An arginine exposed on a β-strand is the landmark of this site, offering a positive charge beside a lysine, two histidines and some small hydrophobic patches. It belongs to our target, a HicA family toxin from a type II toxin-antitoxin system of Methanomicrobiales. The binder is a nanobody.

Target sequence: MRQFRSTLKSMNLLNQMSYESLWGFRGLKLRPVKAEAVIKVLEESGFSFARQKGSHVILQHPDGRSIVIPDHQGEELGRGVLRAIIRQAGLTREEFLTKLLR

Starting nanobody: QVQLVESGGGLVQAGGSLRLSCAASGFTDSKIVTYWYRQAPGKEREWVAAIYSDDGDTRYADSVKGRFTISRDNAKNTVYLQMNSLKPEDTAVYYCNVLVELGPNEFDNYWGQGTQVTVSA

Predicted starting complex, target first:
């Protein structure tokens, strides 16, 4: 289990953000990620492969959500696309990154 | 502006048939796939069938294969679900859902209001 929160015992209390970046939040920024890794996170979140058409992978959840992942062989998804996917999946940024980093 | 309206639900005896319609308006040329979902009282919503806009390919949940047929009439902008050999366990509110491309790398789902299907023993 990975902790995302550093201690609050820093001698400089105004640097709580800096303290958290030492221990918890440094790896929690969105960065470009390959489609394969995103698909794995979504599958762990209850989505399953529905169909691929060219470079577009369609994932489907039993509750009616569908998400399209651009899967251009070897290319990474940019932050804008990732943010939209995370929102459509009903995940927070932190939940997504936690699943991605496992 | 975008609207999906289901119709065709009702009460039918086991073994009977119904045809549901999902009429779409306000969609330009961006529909990717149309789904049927259903939700029985106290149960989670479940997927039933899909038809893909580009090639008309169809997919079905195992529970309905061989009994249900999804089809479309592009001139009427309508998707149908023909339900044959109905069973009491098919009782649910049936919803259509459309996955739409709104722009480059921008997609969303739209839902209809649902239509009730009740299958009596």
């Amino acid at each position: 289990m990975r902790q995302f929160r550093s201690t609050l015992k820093s001698m400089n209390l105004l640097n709580q953000m800096s303290y958290e970046s030492l221990w918890g939040f440094r790896g929690l920024k969105l960065r470009p990620v390959k489609a394969e890794a995103v698909i794995k996170v979504l599958e762990e979140s209850g989505f399953s492969f529905a169909r691929q058409k060219g470079s577009h992978v369609i994932l489907q959840h039993p509750d009616g959500r569908s998400i399209v992942i651009p899967d251009h062989q070897g290319e990474e998804l940019g932050r804008g696309v990732l943010r939209a996917i995370i929102r459509q999946a009903g995940l927070t940024r932190e939940e997504f990154l936690t699943k991605l980093l496992r | 502006q975008v609207q999906l309206v289901e119709s065709g639900g009702g009460l039918v005896q086991a073994g009977g048939s119904l045809r549901l319609s999902c009429a779409a308006s306000g969609f330009t040329d961006s529909k990717i796939v149309t789904y049927w979902y259903r939700q029985a009282p106290g149960k989670e919503r479940e997927w039933v069938a899909a038809i893909y806009s580009d090639d008309g390919d169809t997919r079905y949940a195992d529970s309905v294969k061989g009994r249900f047929t999804i089809s479309r009439d592009n001139a009427k902008n309508t998707v149908y679900l023909q339900m044959n050999s109905l069973k009491p366990e098919d009782t649910a509110v049936y919803y259509c859902n459309v996955l739409v491309e709104l722009g480059p790398n921008e997609f969303d789902n739209y839902w209809g209001q649902g239509t009730q299907v009740t299958v009596s023993a």

Numbering runs sequentially along each chain, without an antibody scheme. All structures here are computer models, and every binding effect is predicted from them rather than measured.

The arginine is target R51, which the binder's CDR2 meets with D54, D55 and D57. CDR3 reaches target V68, V81 and Q88, while binder Y35 and several framework residues lie against the stretch from Q60 to S66. Each step mutates the working design, meaning the best nanobody so far.

## Step 1: D54->N, R59->Y, N105->A, F107->L

Binder D54 forms salt bridges with target R51 and K53, R59 hydrogen-bonds to the A50 backbone, N105 touches V81, and F107 meets V68 and Q88. Given these four mutations, the binder is predicted to bind far worse. The model finds no reliable placement for it, so we cannot say which loss matters.

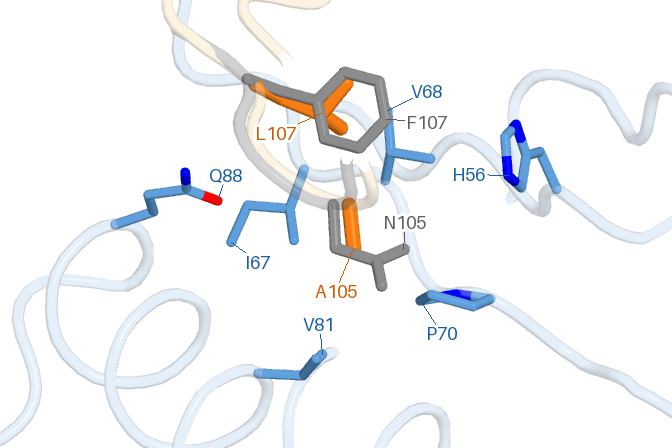
F107->L and N105->A overlaid on the earlier pose near target V68, V81 and Q88, with old side chains gray, new ones orange and target residues blue. Only one of the repeated predictions is pictured each time, with dashes for its possible hydrogen bonds; the discussion ignores those that don't recur across predictions.

## Step 2: Y35->D, D55->H, F107->L, N109->G

Besides F107, these mutations replace Y35, which lies against target Q60 and S66, D55, which pairs with R51, and N109, which hydrogen-bonds to the S66 backbone. Following them, the binder is expected to bind much less tightly. Its position is uncertain, and losing two aromatic rings and a charge pair may be too much.

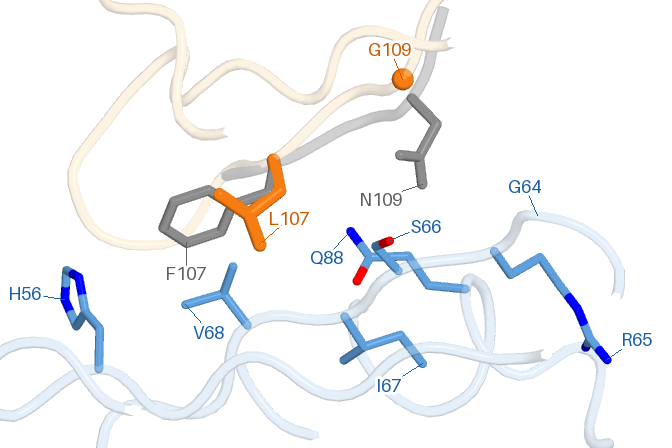
F107->L and N109->G overlaid on the earlier pose near target S66 and V68.

## Step 3: E106->L

Binder E106, in CDR3, has no lasting contact with the target. The leucine variant shows poorer predicted binding. It cannot be placed reliably, and the contacts offer no explanation.

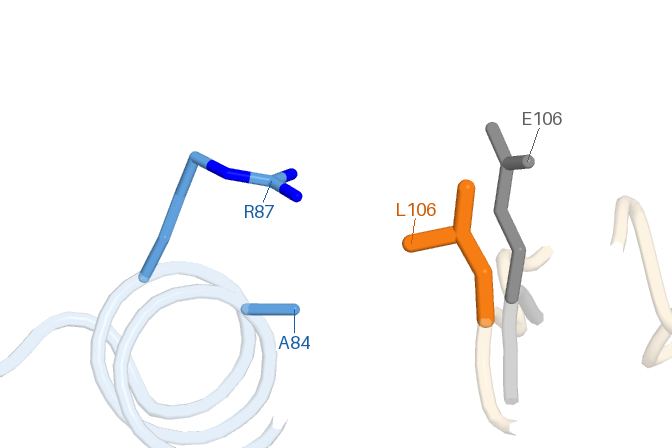
E106->L near target A84 and R87.

## Step 4: Y52->T, D55->R, L99->S, N109->D

Binder Y52 rests against target R51 and I58, D55 pairs with R51, and L99 and N109 both meet S66. The modeled complex suggests that these mutations greatly loosen binding. No clear arrangement emerges, though an arginine at 55 could plausibly repel target R51.

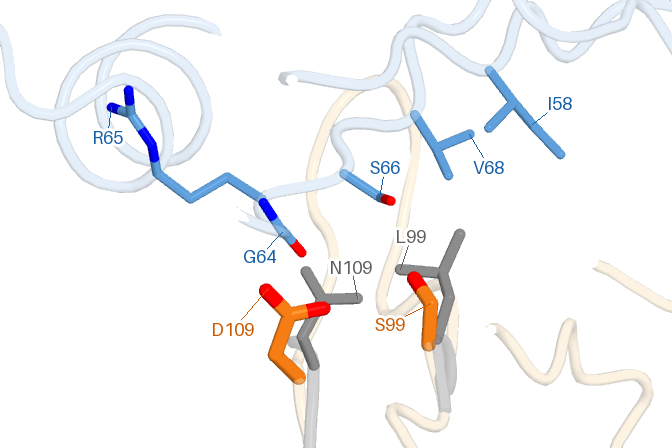
N109->D and L99->S overlaid on the earlier pose near target S66 and V68.

## Step 5: N97->A, N105->Q

Binder N97 only grazes target G64, and N105 touches V81. The prediction places this pair far below the working design. Glutamine keeps the amide and adds just one carbon, but with no dependable complex we cannot separate its effect from the alanine's.

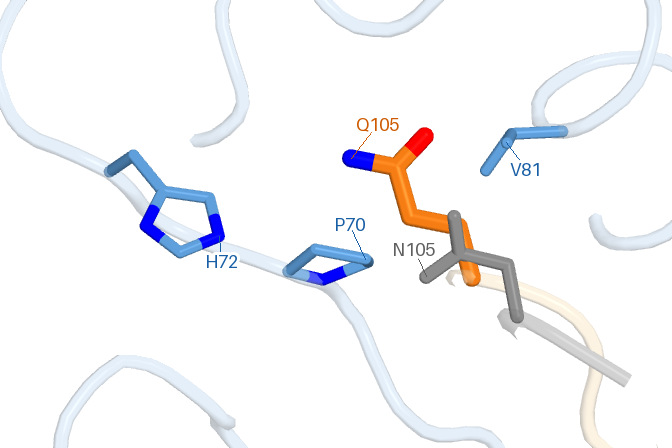
N105->Q near target P70, H72 and V81.

## Step 6: D57->E, N105->D

Binder D57 forms a salt bridge with target R51, and N105 still sits against V81. With both mutations, the binder is predicted to bind better, and they enter the working design.

E57 keeps the salt bridge. D105 now hydrogen-bonds to target H56 and H72 and lies against P70 and H72. A carboxylate is a good acceptor for histidine NH groups, so these bonds are a plausible source of the gain, although E57 may contribute.

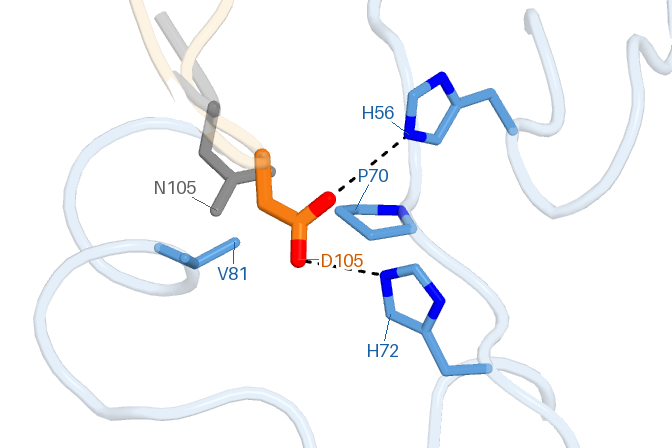
N105->D among target H56, P70, H72 and V81.

## Step 7: Y35->H, Y52->D, L99->N, D108->Y

Binder Y35 contacts target Q60 and S66, Y52 contacts R51, L99 now meets V68, and D108 brushes Q88. After these mutations, the binder is expected to hold the target much less tightly. Its placement is unresolved. Three contact residues become smaller or more polar, which probably weakens packing.

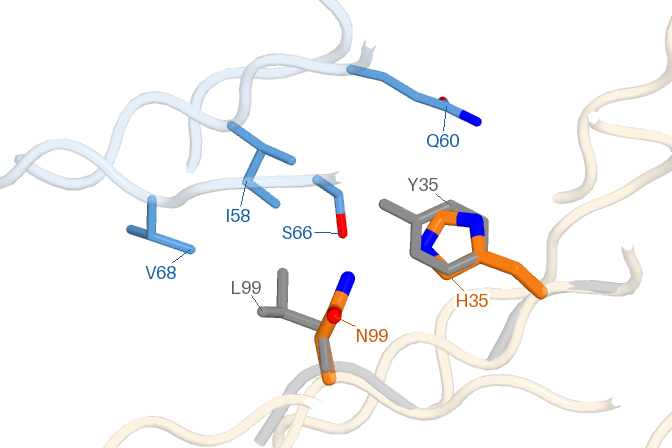
Y35->H and L99->N overlaid on the earlier pose near target Q60, S66 and V68.

## Step 8: Y52->F, D105->S

Binder Y52 leans on target R51, while D105 bonds to H56 and H72. This variant shows far poorer predicted binding, with no trustworthy complex. Serine may be too short and too weak an acceptor to hold both histidines, but the missing tyrosine hydroxyl could also matter.

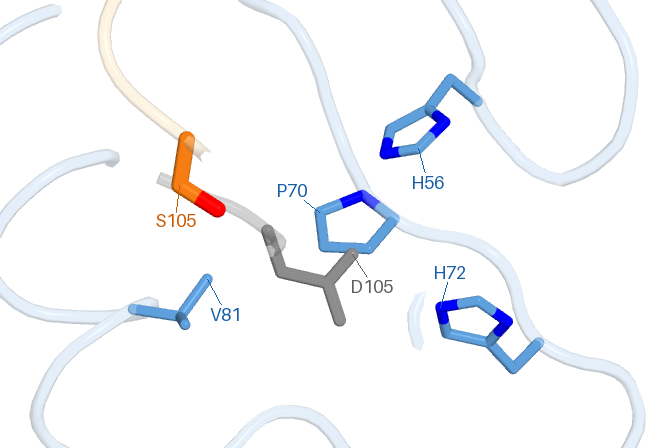
D105->S near target H56 and H72.

## Step 9: D55->P, R59->W, D105->T, F107->I

Binder D55 pairs with target R51, and R59 bonds to the A50 backbone while lying near R51's like charge. D105 holds the histidines, and F107 covers H56 and V68. Modeling suggests that the four mutations sharply loosen binding, leaving the pose undetermined. Any relief of repulsion is presumably outweighed by the contacts given up.

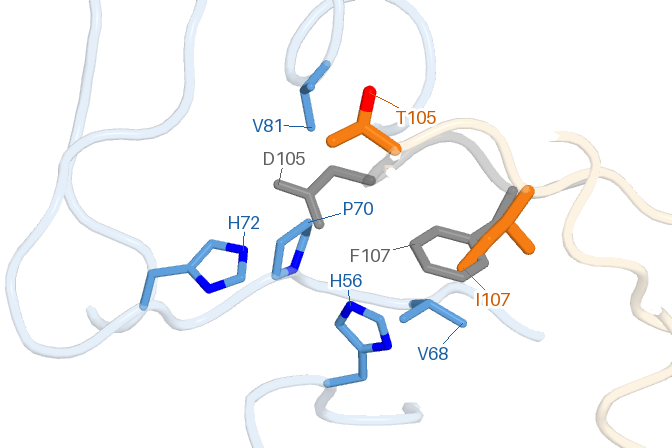
F107->I and D105->T overlaid on the earlier pose near target H56, V68 and H72.

## Step 10: E106->L

Binder E106 still has no stable target contact, but the working design now carries E57 and D105. The prediction places the leucine variant above the working design, so L106 is kept.

It just reaches A84 on the target's helix, too little contact to explain the result. Perhaps D105 positions the loop differently, or benefits from losing an acidic neighbor. Compare step 3: one mutation can fare differently in two backgrounds.

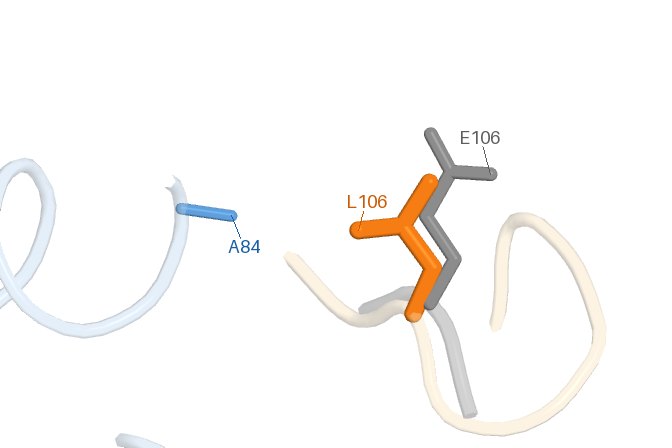
E106->L beside target A84.

## Step 11: L102->E, F107->H

Binder L102 makes no persistent contact, while F107 lies against target H56 and V68 and bonds to Q88 through its backbone. So mutated, the binder is predicted to bind far worse, and its position becomes unclear. A polar histidine may suit V68 poorly, though the added charge could share the blame.

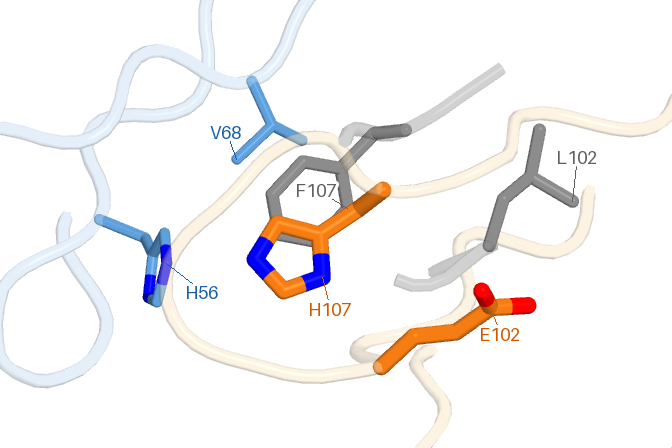
F107->H and L102->E near target H56 and V68.

## Step 12: K31->I, D54->E, L102->I, P104->R

Of these binder residues, only D54 steadily touches the target, pairing with R51 and K53. Following the four mutations, the binder is predicted to bind more tightly, and all are carried forward.

E54 keeps the R51 salt bridge and still rests against K53, though without pairing to its charge. Neither isoleucine makes a steady contact, and R104 skims target V81. Elsewhere, binder L106 settles against V81 and R59 no longer crowds target R51. Better packing and less repulsion may explain the gain, but no single mutation can be credited.

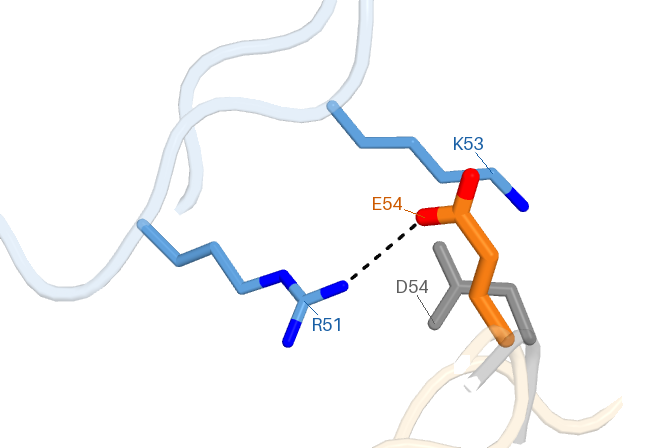
D54->E beside target R51 and K53.

## Step 13: Y52->W, E57->Y

Both binder residues meet target R51, Y52 by packing and E57 by a salt bridge. The double variant shows poorer computed binding.

W52 touches R51 and also I58, while Y57 lies against R51 with no charge to offer. Binder E54 switches its salt bridge from R51 to K53. The arginine thus loses two acidic partners, which extra aromatic surface apparently cannot replace.

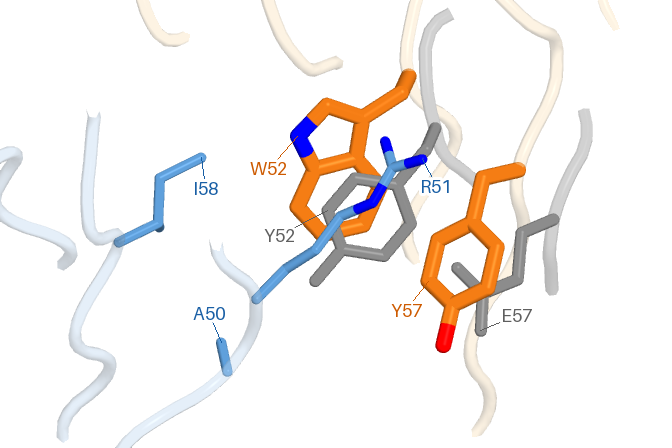
Y52->W and E57->Y around target R51 and I58.

## Step 14: Y52->M, D105->Q

Binder Y52 flanks target R51, and D105 bonds to both histidines beside P70. The model suggests that these mutations loosen binding greatly, and it settles on no definite arrangement. Loss of the ring, the short carboxylate or both may be responsible.

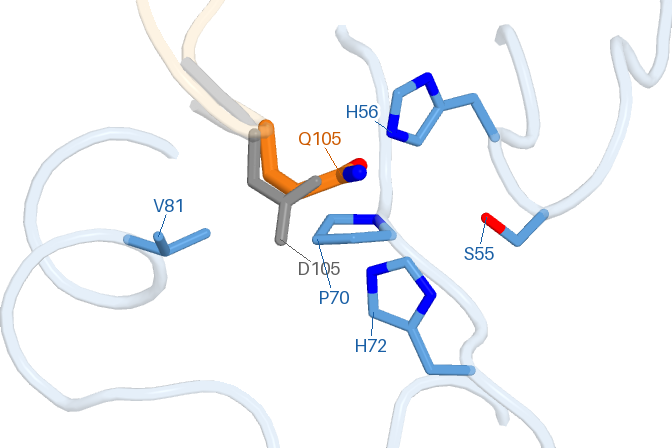
D105->Q overlaid on the earlier pose near target H56, P70 and H72.

## Step 15: Y35->V, Y52->H, R59->A, D105->E

Binder Y35 meets target Q60 and S66, Y52 meets R51, R59 bonds to the A50 backbone, and D105 spans the histidines. The prediction puts this variant far below the working design, with its placement in doubt. Keeping an acid at 105 is not enough here, although three other mutations obscure whether glutamate itself fits.

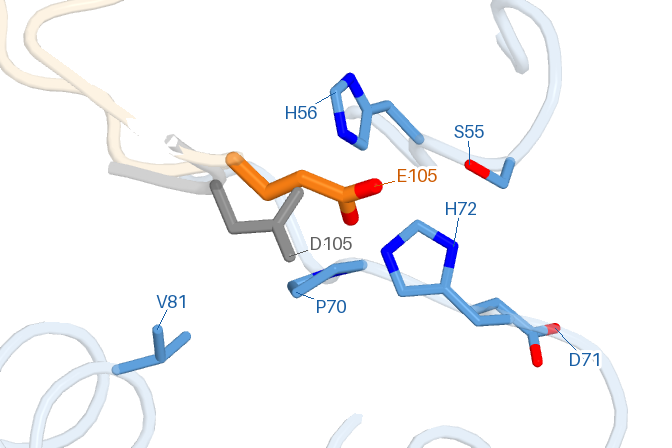
D105->E overlaid on the earlier pose near target H56 and H72.

## Step 16: Y35->F, Y52->D, E57->L, R104->H

Binder Y35 lies along target Q60 and S66, Y52 and E57 engage R51, and R104 skims V81. Given these mutations, the binder is expected to bind much worse.

F35 and H104 keep their predecessors' contacts. D52 gains a salt bridge with R51, as does binder D108 with target R87. However, L57 merely touches R51, E54 loses its bridge to it, and R59 releases the A50 backbone. The new charge pairs seem not to make up for a disrupted CDR2 network.

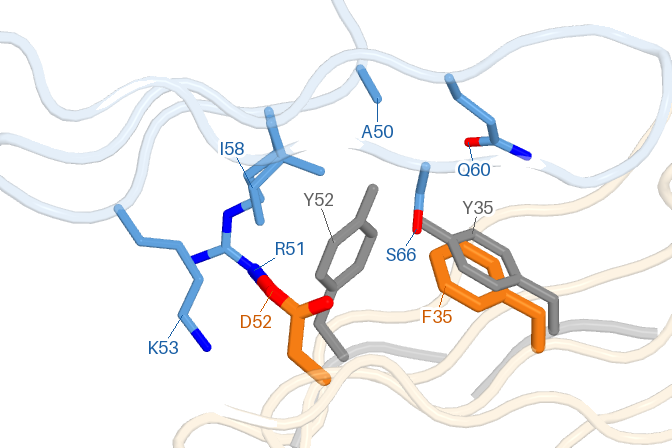
Y35->F and Y52->D near target R51, Q60 and S66.

## Step 17: Y35->F, F107->L

Binder Y35 contacts target Q60 and S66, and F107 contacts H56, V68 and Q88. After these two mutations, binding is expected to be far weaker, and no convincing complex forms. F35 kept its contacts in step 16, which casts suspicion on the lost ring at 107 without isolating it.

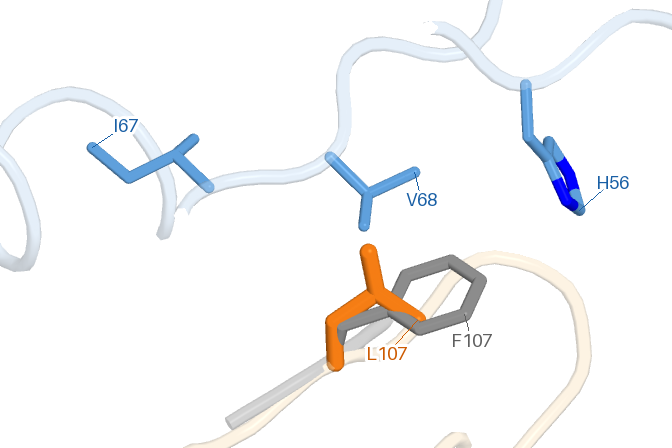
F107->L overlaid on the earlier pose near target H56 and V68.

## Step 18: E54->D, G103->S, D105->Y, D108->L

Binder E54 engages target R51 and K53, G103 has no regular partner, D105 bonds to the histidines, and D108 brushes Q88. The variant shows much poorer predicted binding.

D54 regains the K53 salt bridge, binder L99 picks up target S66, and S103 and L108 add no contacts. Y105 lies against P70 and V81 without either histidine bond, and binder L106 leaves V81. The bulky ring probably sacrifices the polar anchor and displaces its neighbor.

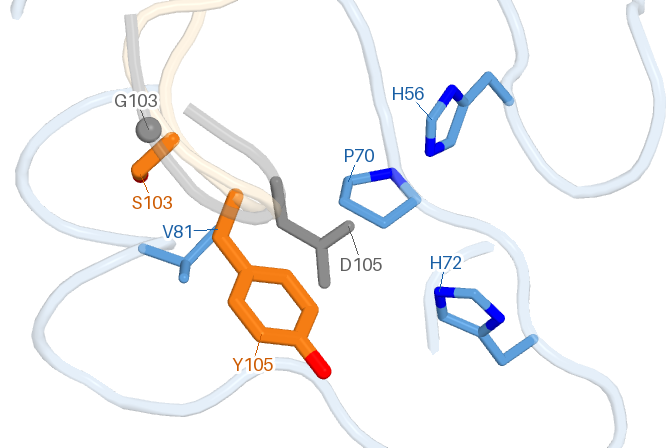
D105->Y and G103->S near target H56, P70, H72 and V81.

## Step 19: L106->I, D108->N

Binder L106 rests against target V81, and D108 lightly touches Q88. The modeled complex suggests that this pair substantially loosens binding.

I106 hardly reaches V81, N108 has no steady contact, and binder N109 loses a hydrogen bond to target S66. Isoleucine branches closer to the backbone than leucine, which may spoil the fit, though removing the charge at 108 could also shift the loop.

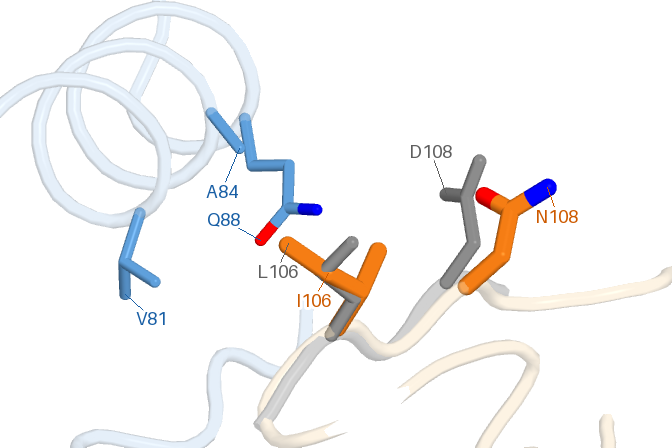
L106->I and D108->N near target V81, A84 and Q88.

## What the target asks of a binder

The best design is the one from step 12, carrying K31->I, D54->E, D57->E, L102->I, P104->R, N105->D and E106->L. It is predicted to bind far better than the starting nanobody, and its modeled interface is moderately confident.

Final nanobody: QVQLVESGGGLVQAGGSLRLSCAASGFTDSIIVTYWYRQAPGKEREWVAAIYSEDGETRYADSVKGRFTISRDNAKNTVYLQMNSLKPEDTAVYYCNVLVEIGRDLFDNYWGQGTQVTVSA

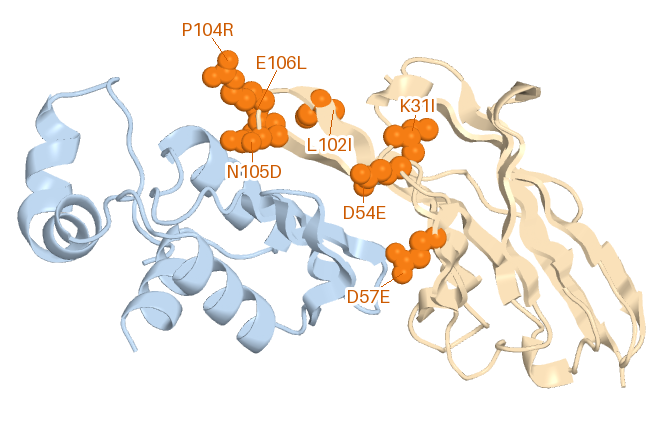
The final complex, with the target pale blue, the binder pale orange and side chains that differ from the start as orange spheres.

Around target R51, the predictions favor acids at binder positions 54, 55 and 57, with Y52 alongside and R59 bonded to the A50 backbone. At target H56 and H72, they favor a short carboxylate, D105. Next to it they favor hydrophobic side chains: L106 against target V81 once D105 is present, F107 against H56 and V68, and L99 against I58 and V68. Binder Y35, Y37, W47, N109 and W111 complete the interface along target Q60 to S66, although the three framework residues are never varied.

The predictions discourage removing acids from around R51, trading the histidine bonds for bulk, and replacing Y35, Y52 or F107. Even conservative swaps in CDR3 call for caution. Most of this evidence comes from combined mutations, so it supports these groups of contacts more firmly than any single residue.